Interviewer: A tyrosine on a target loop, met by several binder side chains, marks this site on a NusG-like N-terminal domain-containing protein from Prevotellaceae.

The target is: MMILKIDPNEVRWFAMSSPYCREMKAKELLDSHGIKNFIPMVRKQVVVDDELETKETPAIHNFIFVHDSYNGIMAVKKGLAYLQFILAPNSPLIVPDRQMEDFIRFYESGAYQEPEFLDARQMSELRPNAKVVIGDGPFEGLEGYFQRVTGAKNKRFVISLDGVMALACKVECKFVKRK

The starting nanobody is: QVQLQESGGGLVQAGGSLRLSCAASGNISNIYLMGWYRQAPGKERELVASIFYDDSTFYADSVKGRFTISRDNAKNTVYLQMNSLKPEDTAVYYCAAILNLDLFDRLDRFDNPDYWGQGTQVTVSS

The two are predicted to dock like this:
């Protein structure tokens, strides 16, 4: 059973599930109510009738971040199966606002190469002594890890939403060890 | 671990009704959802209906309006009321469960639940 340990009227970023690939439907609902939300999207180049077209699809199905209060979200979901809180383990999963806003800004910039979302094992390999801060460029001050994870030959920059997801990628910048 | 035991299957004529039950036991305090899947001979297993921890429900288009999923928390049992049955509903029906979602890669588990019952046969004669 869910245990609510937060102020239900305070606005937070919630990591939410949208089962059965309904994340775009969930986004439509949230947008119609003016509720800020984020789905990590990827752009794919596809050929339709011998023309190259760009198509956006979710990078991770069944997943959407929502920025509102618990009560605000409950008012619109009304027991709808395609918008559900993710529990960790019995309370709604929340991402600190700073981490989420930094992740969105970095992800949407596209200023990286070879992006890969990490699985649970790879995320467990992230080491406190590999923590870094980007030292130059438009993302100066951005926190992450610079290390190898299982399956990679070289170190990668890893931006993490604690307990939710992590993106490993190549980025050309200076890294400064986090104190 | 979670154990799931289905019951209520059988033979029924088209237009008839059946009620399936799925009793859950074991470490059931963290069930996120329970659902019914079915598999007809020569076909892939498909989702029929799900009920979530907050009692919200999901139905496959092929069963909407005919099937109802419900839960009795005192008995830790989920029911599938199947009305207006058609020969196309003939299949082995499986109960399935997903426990809490703690990790990133668990989000796609809605398509591949971790816990399954043994199945119960439903046969709808024409």
């Amino acid at each position: 059973m869910m245990i609510l340990k937060i102020d239900p009227n305070e606005v937070r970023w919630f990591a939410m599930s949208s089962p059965y690939c309904r994340e775009m439907k969930a986004k439509e609902l949230l947008d119609s109510h003016g509720i800020k939300n984020f789905i990590p999207m990827v752009r794919k180049q596809v050929v339709v009738d011998d023309e190259l077209e760009t198509k956006e699809t979710p990078a991770i199905h069944n997943f959407i971040f929502v920025h509102d209060s618990y009560n605000g979200i409950m008012a619109v979901k009304k027991g709808l199966a395609y918008l559900q809180f993710i529990l960790a383990p019995n309370s709604p999963l929340i991402v600190p606002d700073r981490q989420m806003e930094d992740f969105i800004r970095f992800y949407e910039s596209g200023a990286y190469q070879e992006p890969e979302f990490l699985d649970a094992r790879q995320m467990s390999e992230l080491r406190p002594n590999a923590k870094v801060v980007i030292g130059d460029g438009p993302f100066e001050g951005l926190e992450g890890y610079f290390q190898r994870v299982t399956g990679a030959k070289n170190k990668r920059f890893v931006i993490s939403l604690d307990g939710v997801m992590a993106l490993a990628c190549k980025v050309e910048c200076k890294f400064v060890k986090r104190k | 671990q979670v154990q799931l035991q289905e019951s209520g299957g059988g033979l029924v004529q088209a237009g008839g009704s059946l009620r399936l039950s799925c009793a859950a036991s074991g470490n059931i305090s963290n069930i996120y959802l329970m659902g019914w899947y079915r598999q007809a001979p020569g076909k892939e297993r498909e989702l029929v209906a799900s009920i979530f921890y907050d009692d919200s429900t999901f139905y496959a288009d092929s069963v909407k309006g005919r099937f109802t999923i419900s839960r009795d928390n005192a008995k830790n049992t989920v029911y599938l009321q199947m009305n207006s049955l058609k020969p196309e509903d003939t299949a082995v029906y499986y109960c399935a469960a997903i426990l809490n979602l703690d990790l990133f890669d668990r989000l796609d588990r809605f398509d591949n639940p971790d816990y399954w019952g043994q199945g119960t046969q439903v046969t709808v004669s024409s």

Designer: That is target Y20, which meets binder L47, S50, F58 and F110. Numbering is sequential along each chain and follows no antibody scheme. Every structure and binding verdict here comes from computation, not experiment.

Interviewer: How does L103S/L107V rate as a change to CDR3?

Designer: Harmful, the prediction says. Binder L107 rests against target S17 and F63, with a backbone hydrogen bond to N62. The shorter valine only grazes target H61 and N62, and S103 adds little. Lost reach is a likely cause.

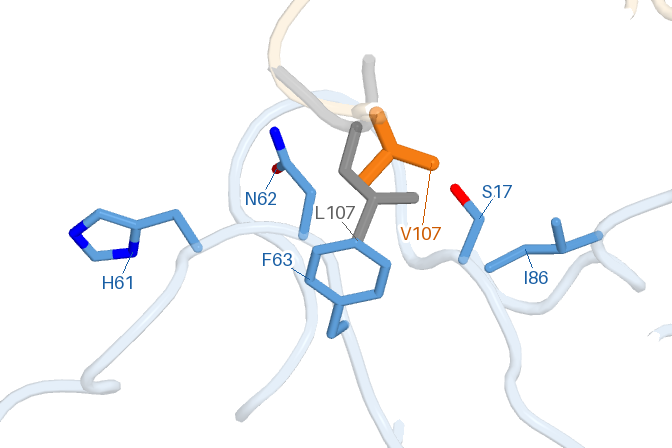
L107V, with the old side chain gray, the new one orange, and target S17, H61, N62 and F63 blue. Only one of the repeated predictions is pictured each time, with dashes for its possible hydrogen bonds; the text counts only contacts that most of the models share.

Interviewer: Does Y53T/D108H help, hurt or do neither?

Designer: It is predicted to hurt. In CDR2, Y53 lies against target M2 and L87 and hydrogen-bonds to the F85 backbone. Threonine keeps none of this, and binder Y32 also loses its bond to F85. Neither residue at binder 108 makes lasting contact, so I suspect the missing tyrosine.

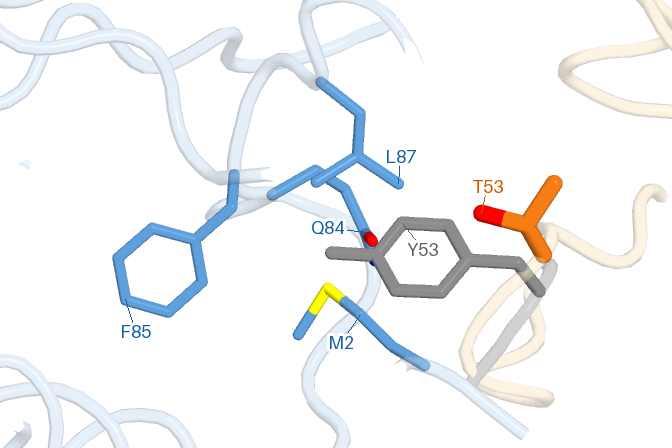
Y53T beside target M2, F85 and L87.

Interviewer: Does S50M/Y53W affect binding?

Designer: It seems to: predicted binding weakens sharply. Methionine still touches target Y20 and tryptophan target L87, but both hydroxyls are gone, along with these positions' hydrogen bonds to Y20 and F85. Binder L107 also lets go of target N62 and F63. Bulk appears a poor substitute for those bonds.

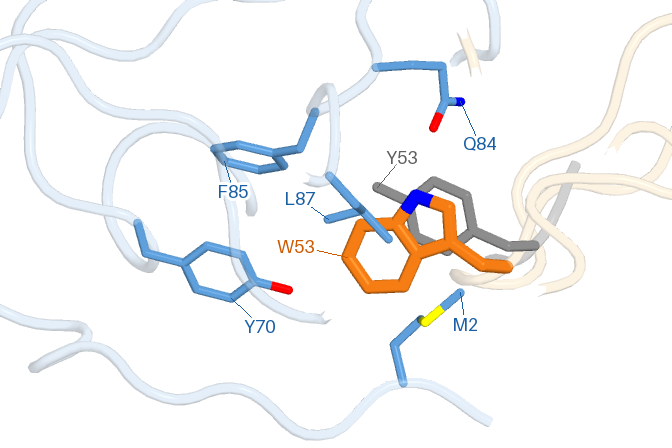
Y53W beside target M2, F85 and L87.

Interviewer: How does L103V/F110Y alter the interaction?

Designer: It leaves the modelled interaction about the same. V103 reaches target I86 and L93. Y110 keeps the ring's contacts and adds a hydrogen bond to target S17, while binder Y32 loses its own bond there. Gains and losses may cancel, and the starting design remains the parent sequence.

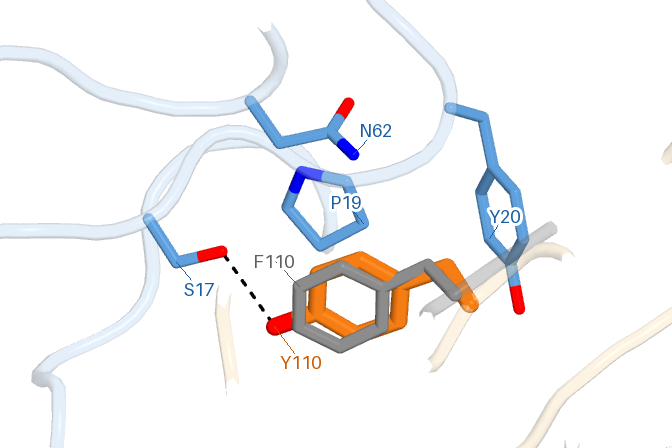
F110Y among target S17, P19, Y20 and N62.

Interviewer: How would you rate T57Y/F58W?

Designer: Very harmful, by prediction. Binder F58 sits against target Y20, R22 and A81, and tryptophan gives up R22. Binder position 57 only skims the target either way. The larger rings may fit poorly, but the contacts hardly explain so large a drop.

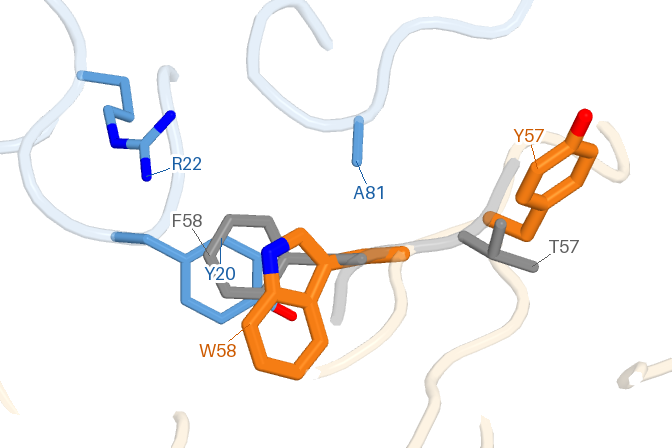
F58W and T57Y near target Y20, R22 and A81.

Interviewer: Is S50Q/D54N a help, a hindrance or neutral?

Designer: A large predicted hindrance. Binder D54 forms a salt bridge with target K77, whereas uncharged asparagine bonds to target Q84 instead. Q50 still bonds to target Y20, but binder F58 loses target R22, and Y32 and F110 lose target S17. Both lost charge and added length could matter.

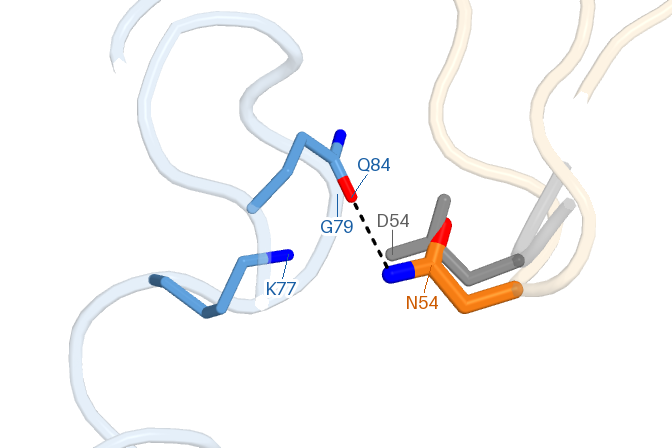
D54N near target K77, G79 and Q84.

Interviewer: Tell me whether I98V/D108R affects binding.

Designer: Apparently so: computed binding improves, and this variant becomes the parent sequence. Neither CDR3 position holds a steady contact with the target before or after, so direct contacts don't explain it. The smaller side chain or reversed charge might influence how the loop settles.

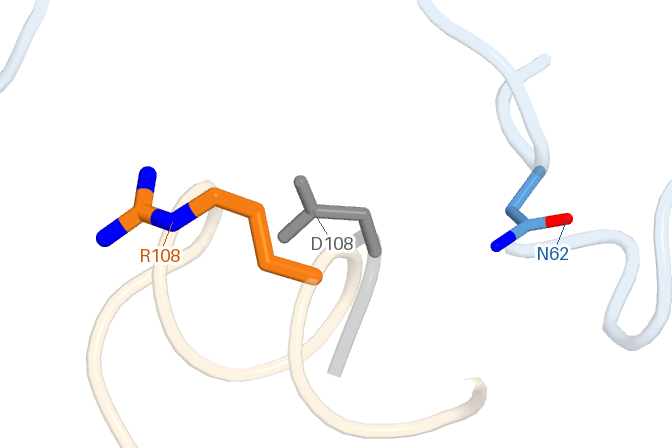
D108R with target N62.

Interviewer: What does L101T/D111L do to the interaction?

Designer: The predicted interaction is diminished. L111 gains contact with target P19 and Y20, and T101 brushes P89. However, binder L103 loses target I86 and V164, which it touches in the new parent sequence, and binder F104 loses target M123. A local gain seems to disturb the rest of the loop.

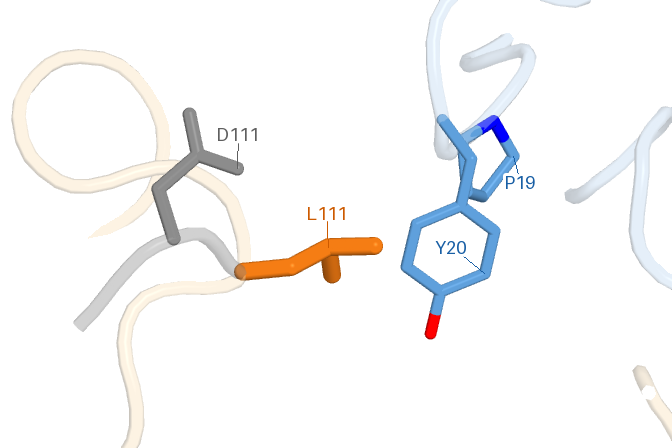
D111L near target P19 and Y20, with the old binder laid onto the new pose.

Interviewer: How do you rate F104L/R106L?

Designer: Highly beneficial in the model, and it becomes the parent sequence. Binder F104 lies on target M123 and M165, while leucine settles against I60. L106 just reaches target I86, where arginine has no stable partner. Binder D102 gains a hydrogen bond to the target's A120 backbone as binder N100 loses one to P89. CDR3 may seat better, though neither mutation can take sole credit.

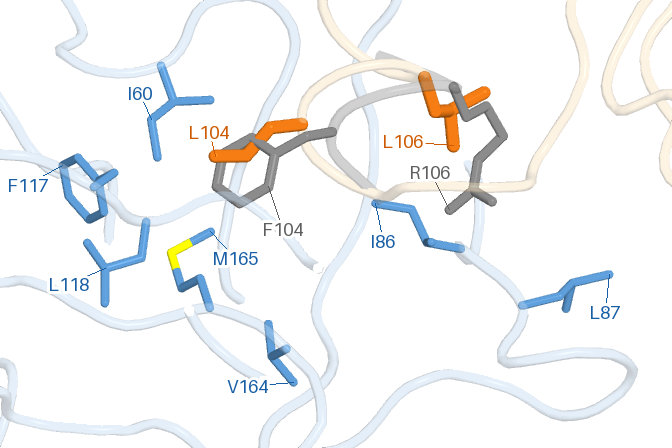
F104L and R106L with target I60, I86 and M165.

Interviewer: Does F58L/L103F help, hurt or change nothing?

Designer: It is expected to hurt. L58 retains target Y20 and R22 and adds A81. F103 keeps leucine's hydrophobic partners, target F63, I86, V164 and M165, and adds A15 and L93. Binder D102 loses its bond to A120, but the contacts offer no clear explanation. Touching more residues need not mean fitting better.

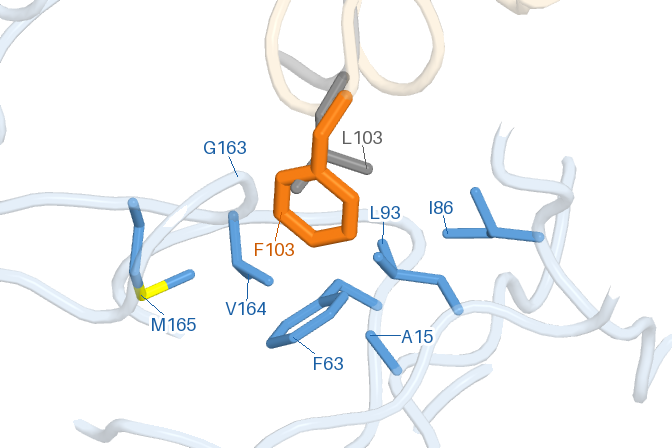
L103F among target A15, F63, I86, L93, V164 and M165.

Interviewer: Does F52V/S56L make a difference to binding?

Designer: It seems to: modelled binding is much weaker. The binder's F52 ring spans target P19, A81 and Q84, and valine keeps only Q84. Binder S56 tucks against target G79 and A81 and hydrogen-bonds to Q84, while leucine makes only glancing contact. Both probably loosen CDR2's hold.

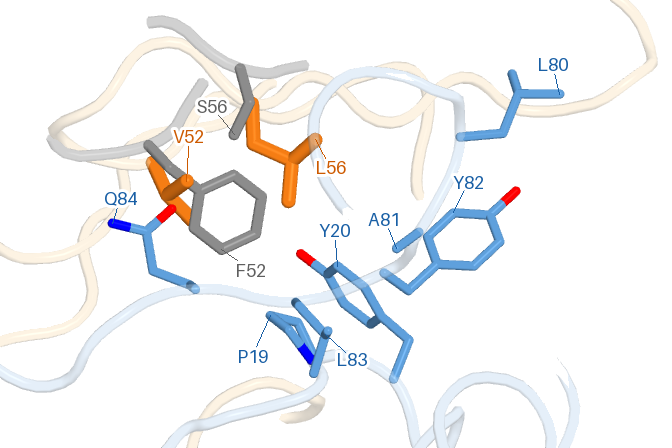
S56L and F52V near target P19, A81 and Q84.

Interviewer: How does V98I/L101P change the interaction?

Designer: It is greatly diminished in the prediction. Neither position steadily touches the target in either form, yet binder L104 loses target I60, D102 loses A120, and S50 sits less snugly on Y20. Proline may distort the CDR3 backbone, although restoring isoleucine could also contribute.

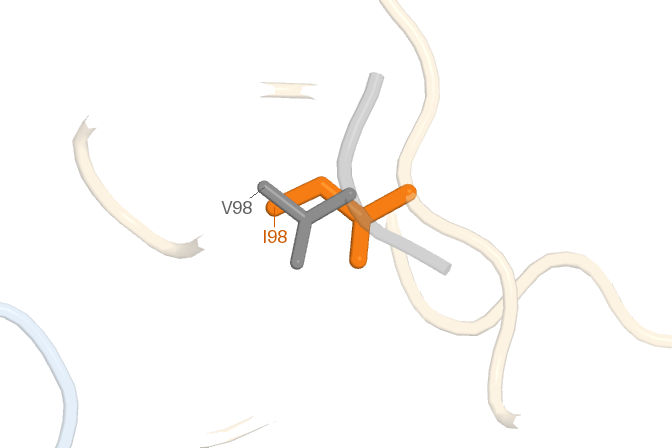
V98I, with no target residue close enough to draw.

Interviewer: What is your rating of Y53K/D111P?

Designer: Severely harmful, as computed. Lysine loses the tyrosine's hold on target F85 and L87, as threonine does, and proline removes binder D111's hydrogen bond to target N62. Binder Y32, N100 and D102 also lose bonds to the target backbone, suggesting damage well beyond the mutated sites.

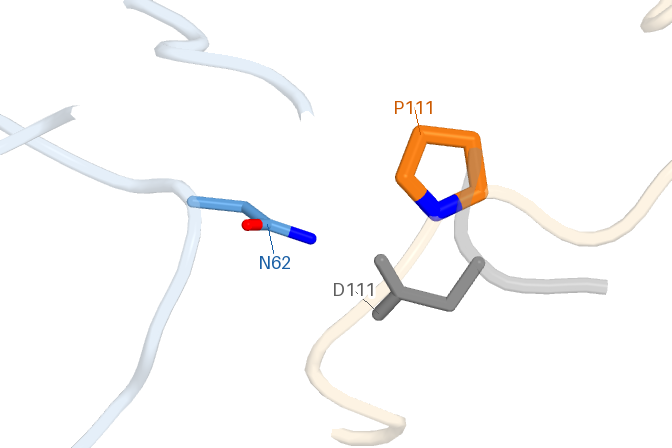
D111P near target N62, with the old binder laid onto the new pose.

Interviewer: Is L104F/L107Y helpful, hurtful or neutral?

Designer: It hurts predicted binding badly. Binder L107 fits against target S17, N62 and F63, but tyrosine finds no lasting contact. F104 meets target G163 and V164 instead of I60. With valine also faring poorly at 107, leucine's size may suit that spot, though neither mutation appears alone.

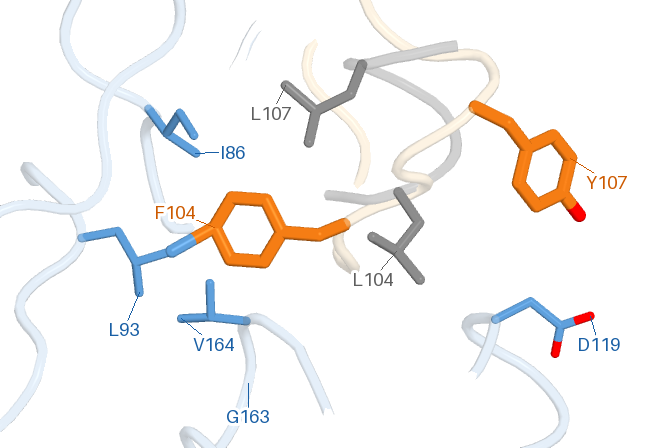
L104F and L107Y with target I86, G163 and V164, the old binder laid onto the new pose.

Interviewer: Does S50T/S56E affect how the binder binds?

Designer: It doesn't appear to in the prediction, so the parent sequence stays. Threonine preserves the hydroxyl and the bond to target Y20. Glutamate trades a hydrogen bond to target Q84 for one to the G79 backbone. Binder D102 loses its bond to A120 here too, so that loss alone probably doesn't explain the earlier setbacks.

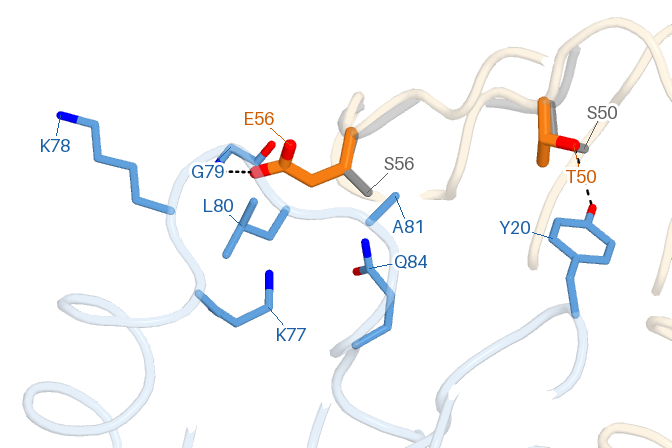
S56E and S50T near target Y20, G79, A81 and Q84.

Interviewer: Which design comes out best overall?

Designer: The one carrying I98V/F104L/R106L/D108R, all in CDR3. It is predicted to bind far better than the start, with a confidently modelled interface.

Its sequence is: QVQLQESGGGLVQAGGSLRLSCAASGNISNIYLMGWYRQAPGKERELVASIFYDDSTFYADSVKGRFTISRDNAKNTVYLQMNSLKPEDTAVYYCAAVLNLDLLDLLRRFDNPDYWGQGTQVTVSS

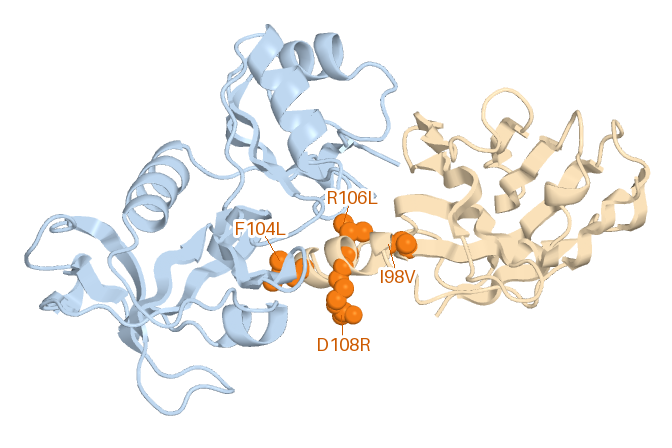
The final complex, with the target pale blue, the binder pale orange and the mutated side chains as orange spheres.

Interviewer: What does this target want from a binder?

Designer: The mutations come in pairs, so single-position preferences are inferences. In CDR2, the predictions favor a small hydroxyl residue at 50 for target Y20, phenylalanines at 52 and 58, tyrosine at 53 joining binder Y32 at the target's F85 backbone, and aspartate at 54 facing target K77. Position 56 accepts serine or glutamate, both able to hydrogen-bond.

In CDR3, they favor leucines: 103 on the hydrophobic patch around target I86 and V164, 104 on target I60, and 107 by target S17 and F63. An aromatic ring at 110 covers target S17 and P19, and binder D111 bonds to target N62. Binder V98, L106 and R108 belong to the favored combination despite little direct contact.

The predictions argue against long side chains at 50, resizing 58 or 107, dropping the rings at 52 and 53, neutralizing 54, and putting proline at 101 or 111.